The target was an exosome protein from a Methanomassiliicoccales archaeon.

Target sequence: MSLHYLAFRTLVHATESEEKVFEVMRFVTSLEELSRTEVQGHHGNAIVILEGEIKKSREIDGFFNRMDREALEEIIKSLDQRVDENCHIYFRLDKQEAYQGRIVLAGHEDFIQVRGNVKSYPKRRDSAMGSIREYLDSFIKNH

Starting binder sequence: SEEERREIFREFIKFVREKIAKGEKVDMEEAREYLSGLGLSEYKWDTIDAFLTGLNKGKITVEQFKEYVAELLGLDNV

Co-folded model of the target and the binder:
């Protein structure tokens, strides 16, 4: 309810299996298809950019319901560092933990970037902070 | 500092936008000149090279380039 969308992005480096990273992204997003962009630098190393976006309330709720409780609590605790002036919320998921079927926050460079657009009225950061805090708190309940 | 890193990044993106708006390309020497103060690893430089090459070829937009580089640098909310 409090998010217009969640956008997911990860990089696939030349040393990684694109197929495995694709499956990780499908697990995290519950999407069947992802956007794929490939770029290559002067040294011949390709970078594949995989992206997905979920907009339906049920899918967004489902993502937070699947998130590890401690990760969700950490996002809530650190919201001031994660919400920008454009009413976007940012957090990173551990890519290796996602391989293991767990949705937890990243502590390292190899991550899945998540950006959410917070529904707020008026469109200001302070309103967005209140809106997203209330929304995320609703998933902490053990009922 | 985190604010200094953000300012360095903003100045770099401003330069990139101006060059692309003129129909010009941005090369790695220019990128290194702007971003040298960030202490980037060779892995990050190689990744920036890939993004910059994609930008110069029109494979990605300036806004995509900004997002990709910001995420690489840990500057998610700039």
């Amino acid at each position: 309810m409090s998010l217009h969308y969640l956008a997911f992005r990860t990089l696939v480096h030349a040393t990684e299996s694109e197929e495995k990273v694709f499956e990780v992204m499908r697990f995290v997003t519950s999407l069947e298809e992802l956007s794929r962009t490939e770029v290559q630098g002067h040294h011949g190393n390709a970078i594949v950019i995989l992206e997905g976006e979920i907009k339906k309330s049920r899918e967004i709720d489902g993502f937070f319901n699947r998130m590890d409780r401690e990760a969700l609590e950490e996002i809530i605790k650190s919201l001031d560092q994660r919400v920008d002036e454009n009413c976007h919320i940012y957090f990173r998921l551990d890519k290796q933990e996602a391989y293991q079927g767990r949705i937890v926050l990243a502590g390292h460079e190899d991550f899945i970037q998540v950006r959410g657009n917070v529904k707020s009225y008026p469109k200001r950061r302070d309103s967005a902070m209140g809106s997203i805090r209330e929304y995320l708190d609703s998933f902490i309940k053990n009922h | 500092s985190e604010e200094e890193r953000r300012e360095i990044f903003r100045e770099f993106i401003k330069f990139v936008r101006e060059k692309i708006a003129k129909g010009e390309k941005v090369d790695m020497e220019e990128a290194r000149e702007y971003l040298s103060g960030l202490g980037l690893s060779e892995y990050k430089w190689d990744t920036i090279d890939a993004f910059l090459t994609g930008l110069n070829k029109g494979k990605i937009t300036v806004e995509q380039f900004k997002e990709y580089v910001a995420e690489l640098l840990g500057l998610d909310n700039v």

All structures and binding effects were predicted by computation, and none was measured experimentally.

## Round 1

The starting binder received three mutations: tyrosine 43 to histidine, aspartate 49 to tyrosine and aspartate 76 to glutamate. The original residues hydrogen-bonded to target His13, His42 and Gln113, respectively, and Asp76 also contacted target Tyr90 and Arg92.

The combination was predicted to be neutral, so the starting design remained the baseline. Binder Glu76 preserved the salt bridge to Arg92, but the hydrogen bonds to His13 and His42 disappeared, with no evident net cost.

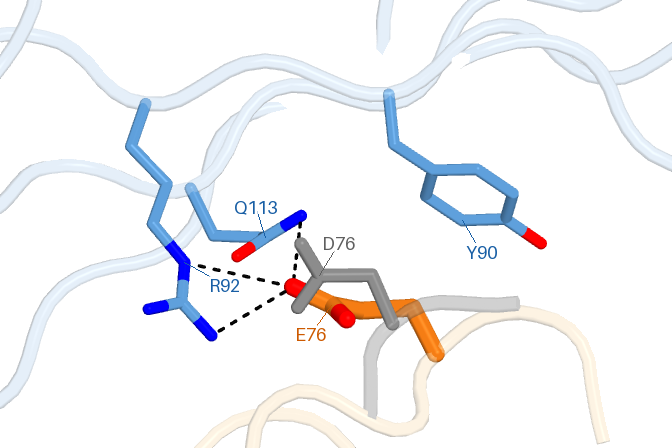
Aspartate 76 to glutamate beside target Tyr90, Arg92 and Gln113, with the old side chain gray, the new one orange and target residues blue. These views use one predicted model apiece and draw its polar contacts as dashes; the text goes by what most predictions agree on, which may be fewer bonds.

## Round 2

Binder lysine 44 was changed to alanine, aspartate 49 to glutamine and isoleucine 60 to tyrosine. Lys44 had formed a salt bridge with target Glu109, Asp49 had contacted target Gly41 and His42, and Ile60 had grazed target Thr37 and Val39.

The set was computed to be highly unfavorable and was discarded. The binder could not be placed reliably, leaving the cause unresolved.

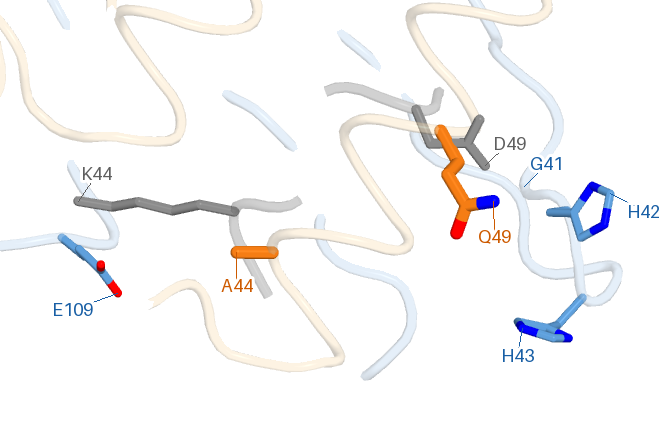
Aspartate 49 to glutamine and lysine 44 to alanine, with target Gly41, His42 and Glu109.

## Round 3

The mutations were phenylalanine 51 to isoleucine, glutamate 71 to phenylalanine and aspartate 76 to valine. Binder Phe51 had rested against target Leu11 and Ile49, while the two acids had paired with target Arg9 and Arg92, respectively.

The modelled interface held level, and the baseline stayed. Both salt bridges were lost and Ile51 made little contact, but Phe71 covered target Arg9, Thr10, Leu11, Phe111 and Gln113. This broader packing may have offset the losses.

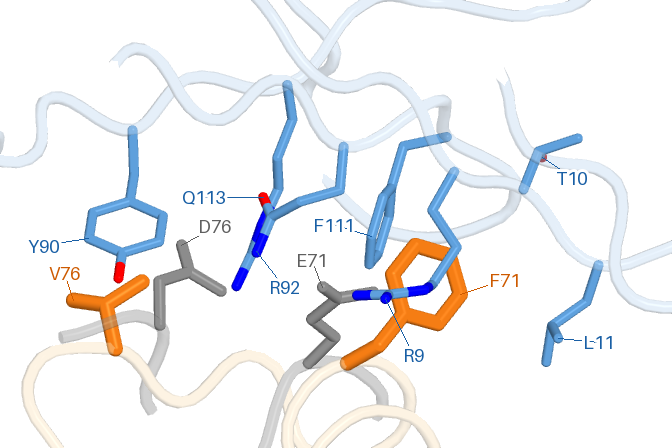
Glutamate 71 to phenylalanine and aspartate 76 to valine, with target Arg9, Leu11, Tyr90, Arg92 and Phe111.

## Round 4

This round changed phenylalanine 51 to leucine, glutamate 67 to aspartate and tyrosine 68 to tryptophan. Besides the hydrophobic contacts of Phe51, this affected salt bridges from Glu67 to target Arg9 and Arg115, and a hydrogen bond from Tyr68 to target Glu51.

The variant was predicted to bind much more weakly and was dropped. The binder shifted, placing Trp68 against target Arg9, Thr10 and Leu11 and losing contacts with target His13 and Glu109. Reshaping two aromatic positions together may have disturbed the fit.

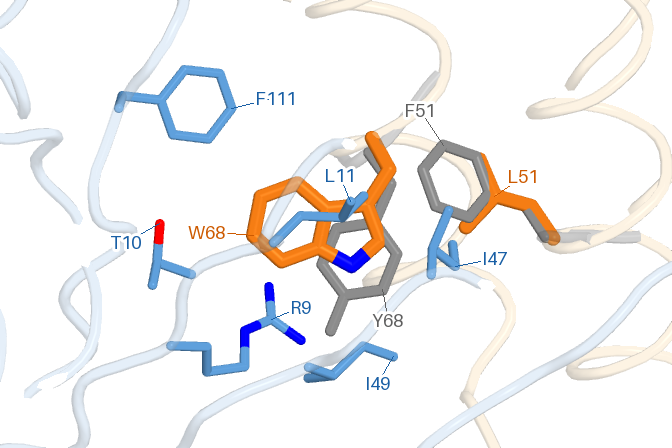
Tyrosine 68 to tryptophan and phenylalanine 51 to leucine near target Arg9, Leu11 and Ile47, with the old binder overlaid on the new pose.

## Round 5

Phenylalanine 51 to methionine was paired with glutamate 67 to proline, replacing the ring beside target Leu11 and Ile49 and the acid that bridged target Arg9 and Arg115.

The modelled interface deteriorated sharply, and neither mutation was kept. Met51 retained only Leu11, and Pro67 formed no salt bridges. Proline lacks a backbone amide hydrogen, so it may also have destabilized the binder's fourth helix.

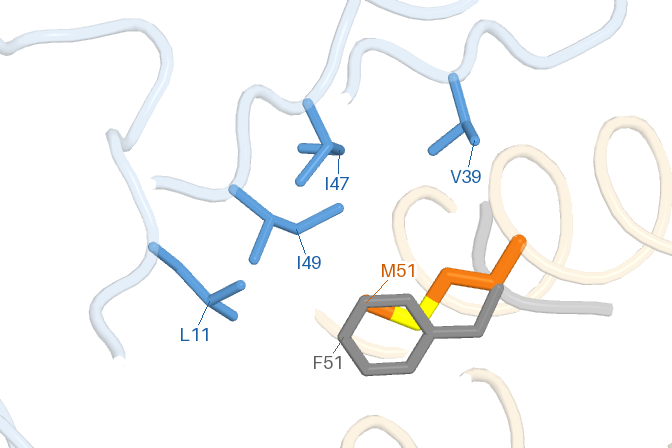
Phenylalanine 51 to methionine among target Leu11, Val39, Ile47 and Ile49.

## Round 6

Binder threonine 53 was mutated to asparagine, glutamate 67 to aspartate and glycine 74 to glutamine. Thr53 had leaned on target Gln40, Glu67 had paired with target Arg9 and Arg115, and Gly74 had scarcely reached target Arg92.

Together these were predicted to be beneficial, and the variant became the baseline. Asn53 hydrogen-bonded to the Gln40 backbone, Asp67 kept the Arg9 salt bridge, and Gln74 lay against target Phe111. The added contacts plausibly outweighed the loss of the Arg115 bridge and some backbone hydrogen bonds, although no mutation could be credited alone.

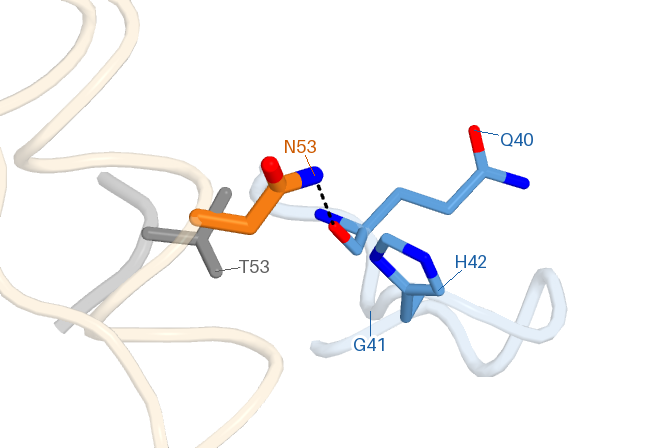
Threonine 53 to asparagine beside target Gln40, Gly41 and His42.

## Round 7

The next variant combined phenylalanine 51 to methionine with tyrosine 68 to arginine. In the baseline, Phe51 touched target Leu11, Val39 and Ile47, and Tyr68 touched target Arg9, Ile49 and Glu51.

Computed to be strongly unfavorable, the pair was rejected. Arg68 formed a salt bridge with target Glu51 but sat close to Arg9, which lost its bridge to binder Asp67. Repulsion between the arginines may have contributed, though the methionine's share was unknown.

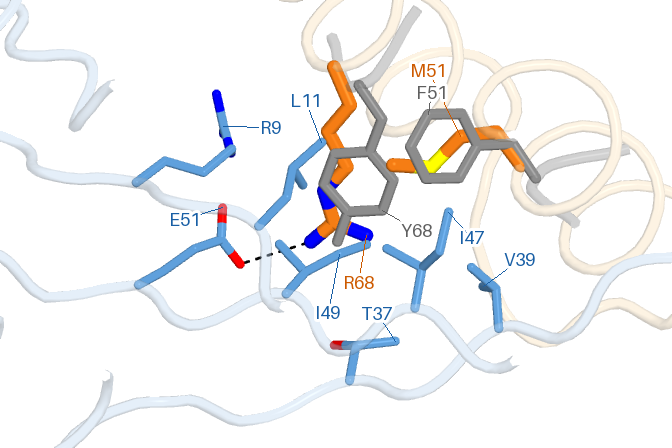
Tyrosine 68 to arginine and phenylalanine 51 to methionine, with target Arg9, Leu11, Ile49 and Glu51.

## Round 8

The mutations were phenylalanine 51 to methionine, glycine 54 to methionine and aspartate 76 to tryptophan. Phe51 had occupied the hydrophobic patch around target Val39, with Gly54 at its edge, while Asp76 had engaged target Tyr90 and Arg92.

Much weaker binding was predicted, and the baseline stood. No dependable arrangement of the complex emerged, so crowding by the larger residues at 54 and 76 remained a conjecture.

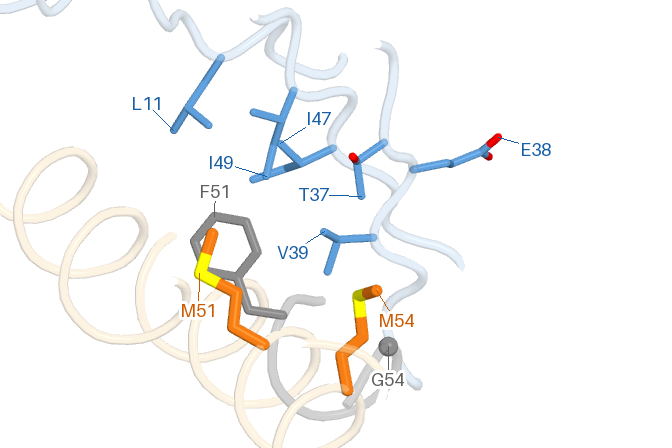
Phenylalanine 51 to methionine and glycine 54 to methionine, with target Leu11, Val39, Ile47 and Ile49.

## Round 9

Binder phenylalanine 51 was changed to histidine, lysine 59 to methionine and aspartate 67 to histidine. Phe51 had covered the same hydrophobic patch, Lys59 had brushed target Glu38 and Val39, and Asp67 had paired with target Arg9.

These mutations were predicted to be severely deleterious and were not retained. The model was too uncertain to assign contacts, but a polar ring on a nonpolar patch and removal of an acid beside Arg9 were both plausible liabilities.

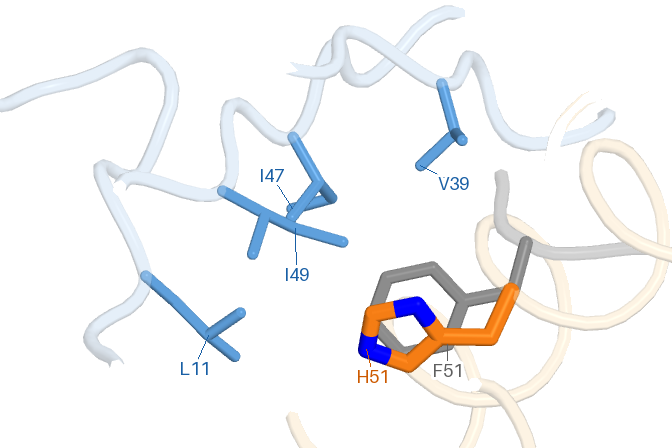
Phenylalanine 51 to histidine, with target Leu11, Val39, Ile47 and Ile49.

## Round 10

Phenylalanine 51 to valine was tested with aspartate 76 to serine. The ring had contacted target Leu11, Val39 and Ile47, and the acid target Tyr90 and Arg92.

The modelled interface deteriorated greatly, leaving the baseline in place. Val51 only skimmed Val39, Ser76 made no persistent contact, and binder Gln74 left target Phe111. Unlike in round 3, there was no new hydrophobic residue at 71 to compensate, which might explain the difference.

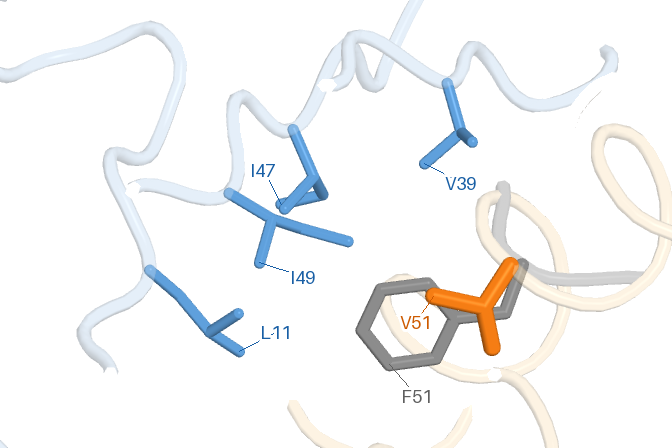
Phenylalanine 51 to valine, with target Leu11, Val39, Ile47 and Ile49.

## Round 11

This round changed lysine 59 to aspartate, glutamine 64 to glutamate and asparagine 77 to tryptophan. Lys59 and Gln64 had lightly touched the target strand from Thr37 to Val39, and Asn77 had rested on target Asp84.

The variant was predicted to bind more weakly and was set aside. Trp77 spread across target Gln81, Arg82, Asp84 and Tyr90, whereas neither new acid found a stable partner. Added negative charge near target Glu38 and Glu51 may have been costly, but the contacts did not establish this.

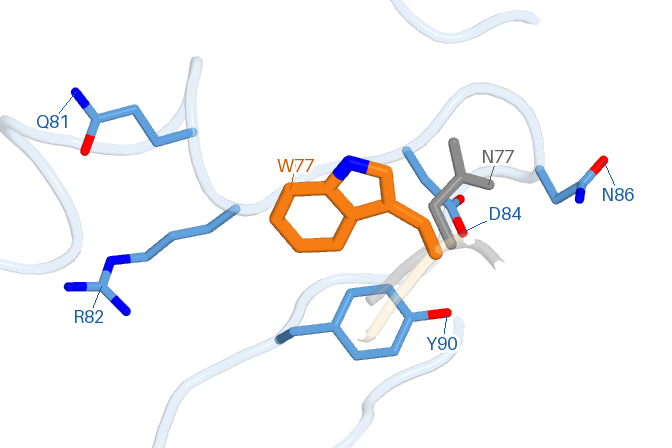
Asparagine 77 to tryptophan beside target Gln81, Arg82, Asp84 and Tyr90.

## Round 12

Two charged binder residues became amides: lysine 44 to glutamine and aspartate 76 to asparagine. They had formed salt bridges with target Glu109 and Arg92, respectively.

Predicted binding was essentially unchanged, and the baseline was retained. Both bridges vanished, while Asn76 still lay against target Tyr90. These charge pairs apparently contributed little, or small packing gains elsewhere made up for them.

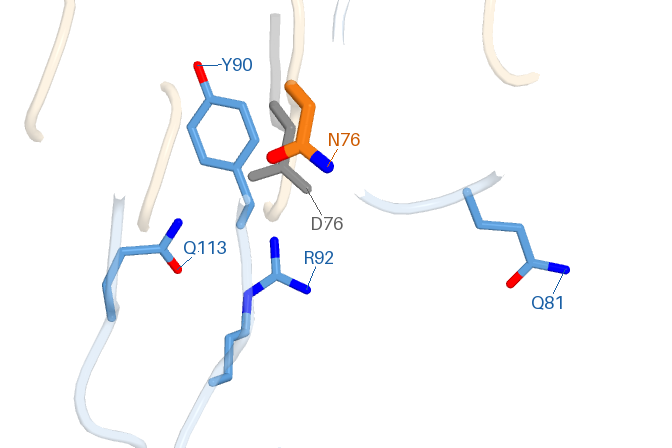
Aspartate 76 to asparagine near target Tyr90, Arg92 and Gln113.

## Round 13

Binder glutamine 64 was mutated to lysine and glutamate 71 to methionine. Gln64 had grazed target Thr37, while Glu71 had formed a salt bridge with target Arg9 and touched target Phe111 and Gln113.

The pair was computed to be favorable and entered the baseline. Lys64 formed a salt bridge with target Glu51, despite lying near the positive Arg9. Met71 gave up the charge pair but extended its packing to target Thr10 and Leu11, as phenylalanine had in round 3. The new bridge, the broader packing or both could have produced the gain.

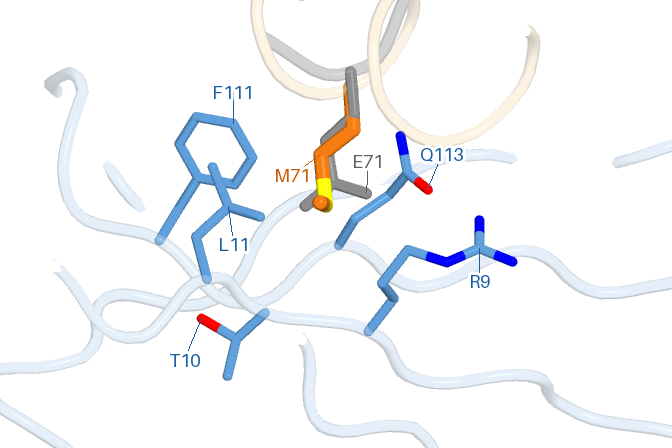
Glutamate 71 to methionine among target Arg9, Thr10, Leu11, Phe111 and Gln113.

## Round 14

The mutations were glutamate 11 to lysine and asparagine 77 to glycine. Glu11, in the binder's first helix, had no lasting target contact, and Asn77 had touched target Asp84.

Their effect was predicted to be neutral, and neither was adopted. Lys11 stayed off the interface and Gly77 made only marginal contact, suggesting that the side chain at 77 mattered little.

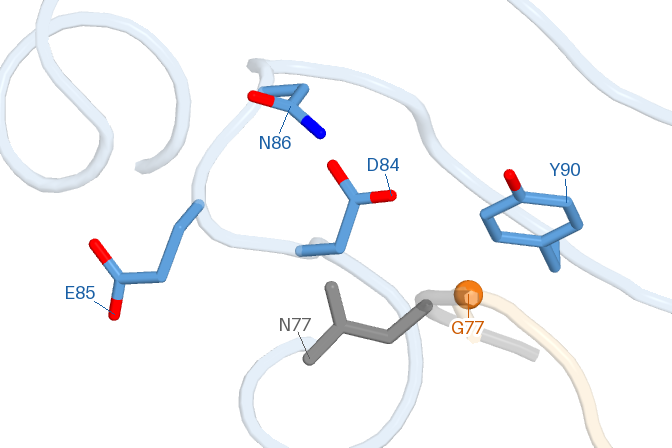
Asparagine 77 to glycine near target Asp84 and Tyr90.

## Round 15

Threonine 47 to valine was combined with leucine 72 to valine. Binder Thr47 had sat against target Ile47, and binder Leu72 had just reached target Leu11.

The modelled interface neither improved nor deteriorated appreciably, so the baseline stayed. Both valines made only glancing contacts and were probably too short to exploit the hydrophobic patch.

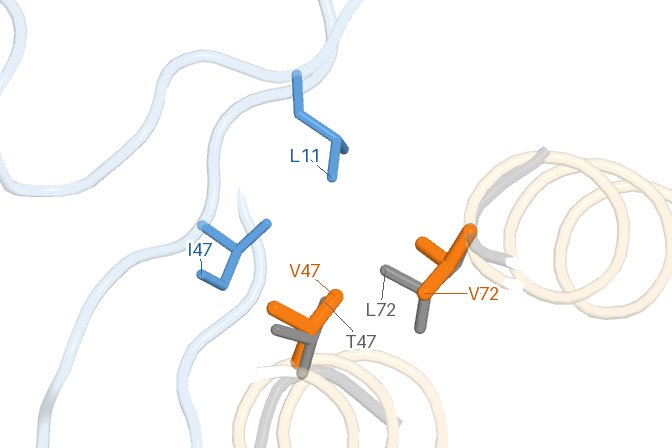
Threonine 47 to valine and leucine 72 to valine, with target Leu11 and Ile47.

## Round 16

Binder tyrosine 43 was changed to arginine, phenylalanine 51 to methionine and lysine 64 to arginine. Tyr43 had hydrogen-bonded to target His13, Phe51 had contacted target Leu11, Val39 and Ile49, and Lys64 had paired with target Glu51.

The set was computed to be neutral and was not carried forward. Arg43 lost His13, Met51 kept only Ile49, and Arg64 preserved the salt bridge. Methionine at 51 was tolerated here, suggesting that the losses in rounds 5, 7 and 8 depended on the accompanying mutations or the earlier baselines.

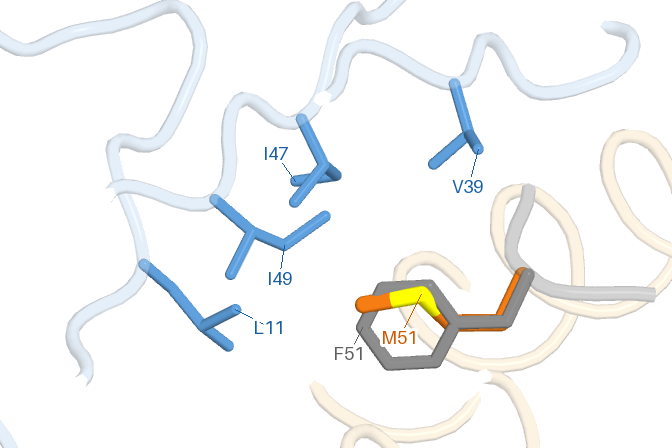
Phenylalanine 51 to methionine, with target Leu11, Val39, Ile47 and Ile49.

## Round 17

Alanine 50 to tyrosine was paired with methionine 71 to alanine. Ala50 had nestled against target Val39, Gln40 and Ile47, and Met71 had spanned the target surface around Arg9, Leu11 and Phe111.

The variant was predicted to bind far more weakly and was discarded. Ala71 gave up nearly all of the methionine's packing. Tyr50 reached target Gly41, Asn45 and Ala46, but binder Asp49 lost contacts with target His42. A gap at 71, crowding at 50 or both were likely responsible.

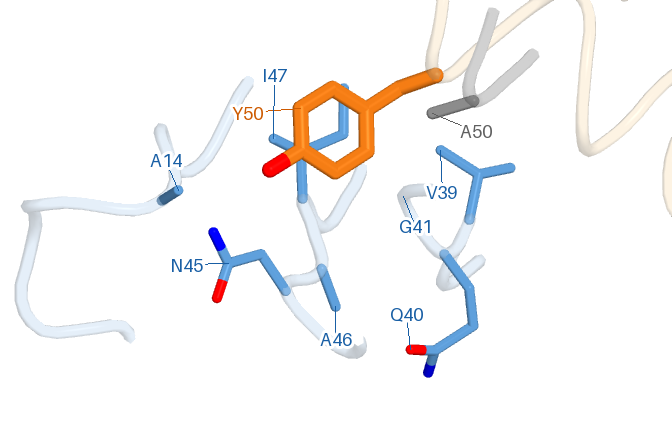
Alanine 50 to tyrosine beside target Gln40, Gly41, Asn45, Ala46 and Ile47.

## Final design and target preferences

The best design overall came from round 13 and was predicted to bind much more tightly than the starting binder. It carried threonine 53 to asparagine, glutamine 64 to lysine, glutamate 67 to aspartate, glutamate 71 to methionine and glycine 74 to glutamine.

Final binder sequence: SEEERREIFREFIKFVREKIAKGEKVDMEEAREYLSGLGLSEYKWDTIDAFLNGLNKGKITVEKFKDYVAMLLQLDNV

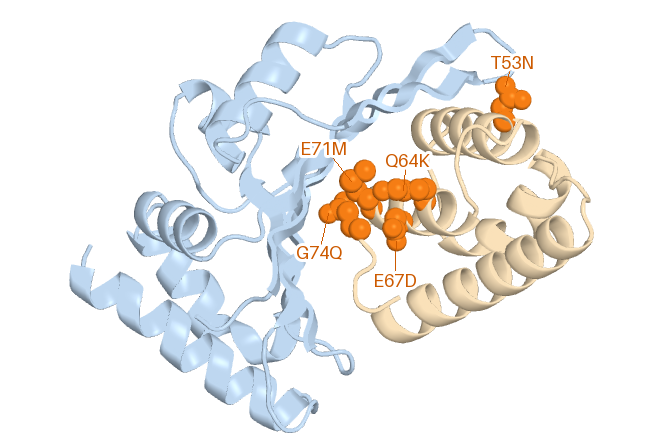
The final complex, with the target pale blue, the binder pale orange and side chains that differ from the start as orange spheres.

The predictions favored a binder whose third and fourth helices covered the target's strands with large nonpolar side chains: phenylalanine at 51 over Leu11, Val39 and Ile49, and methionine at 71 across Arg9, Leu11 and Phe111. Around this core, they favored a positive residue at 64 and tyrosine at 68 facing target Glu51, an acid at 67 for target Arg9, and amides at 53 and 74 reaching target Gln40 and Phe111. These preferences were inferred from grouped mutations. Peripheral binder positions 43, 44, 76 and 77 each tolerated some substitution.

The predictions argued against combinations that put bulky residues at binder positions 50 or 54, proline or histidine at 67, arginine or tryptophan at 68, acids at 59 and 64, or alanine at 71. They also favored keeping binder Phe51, since variants that replaced it were neutral at best.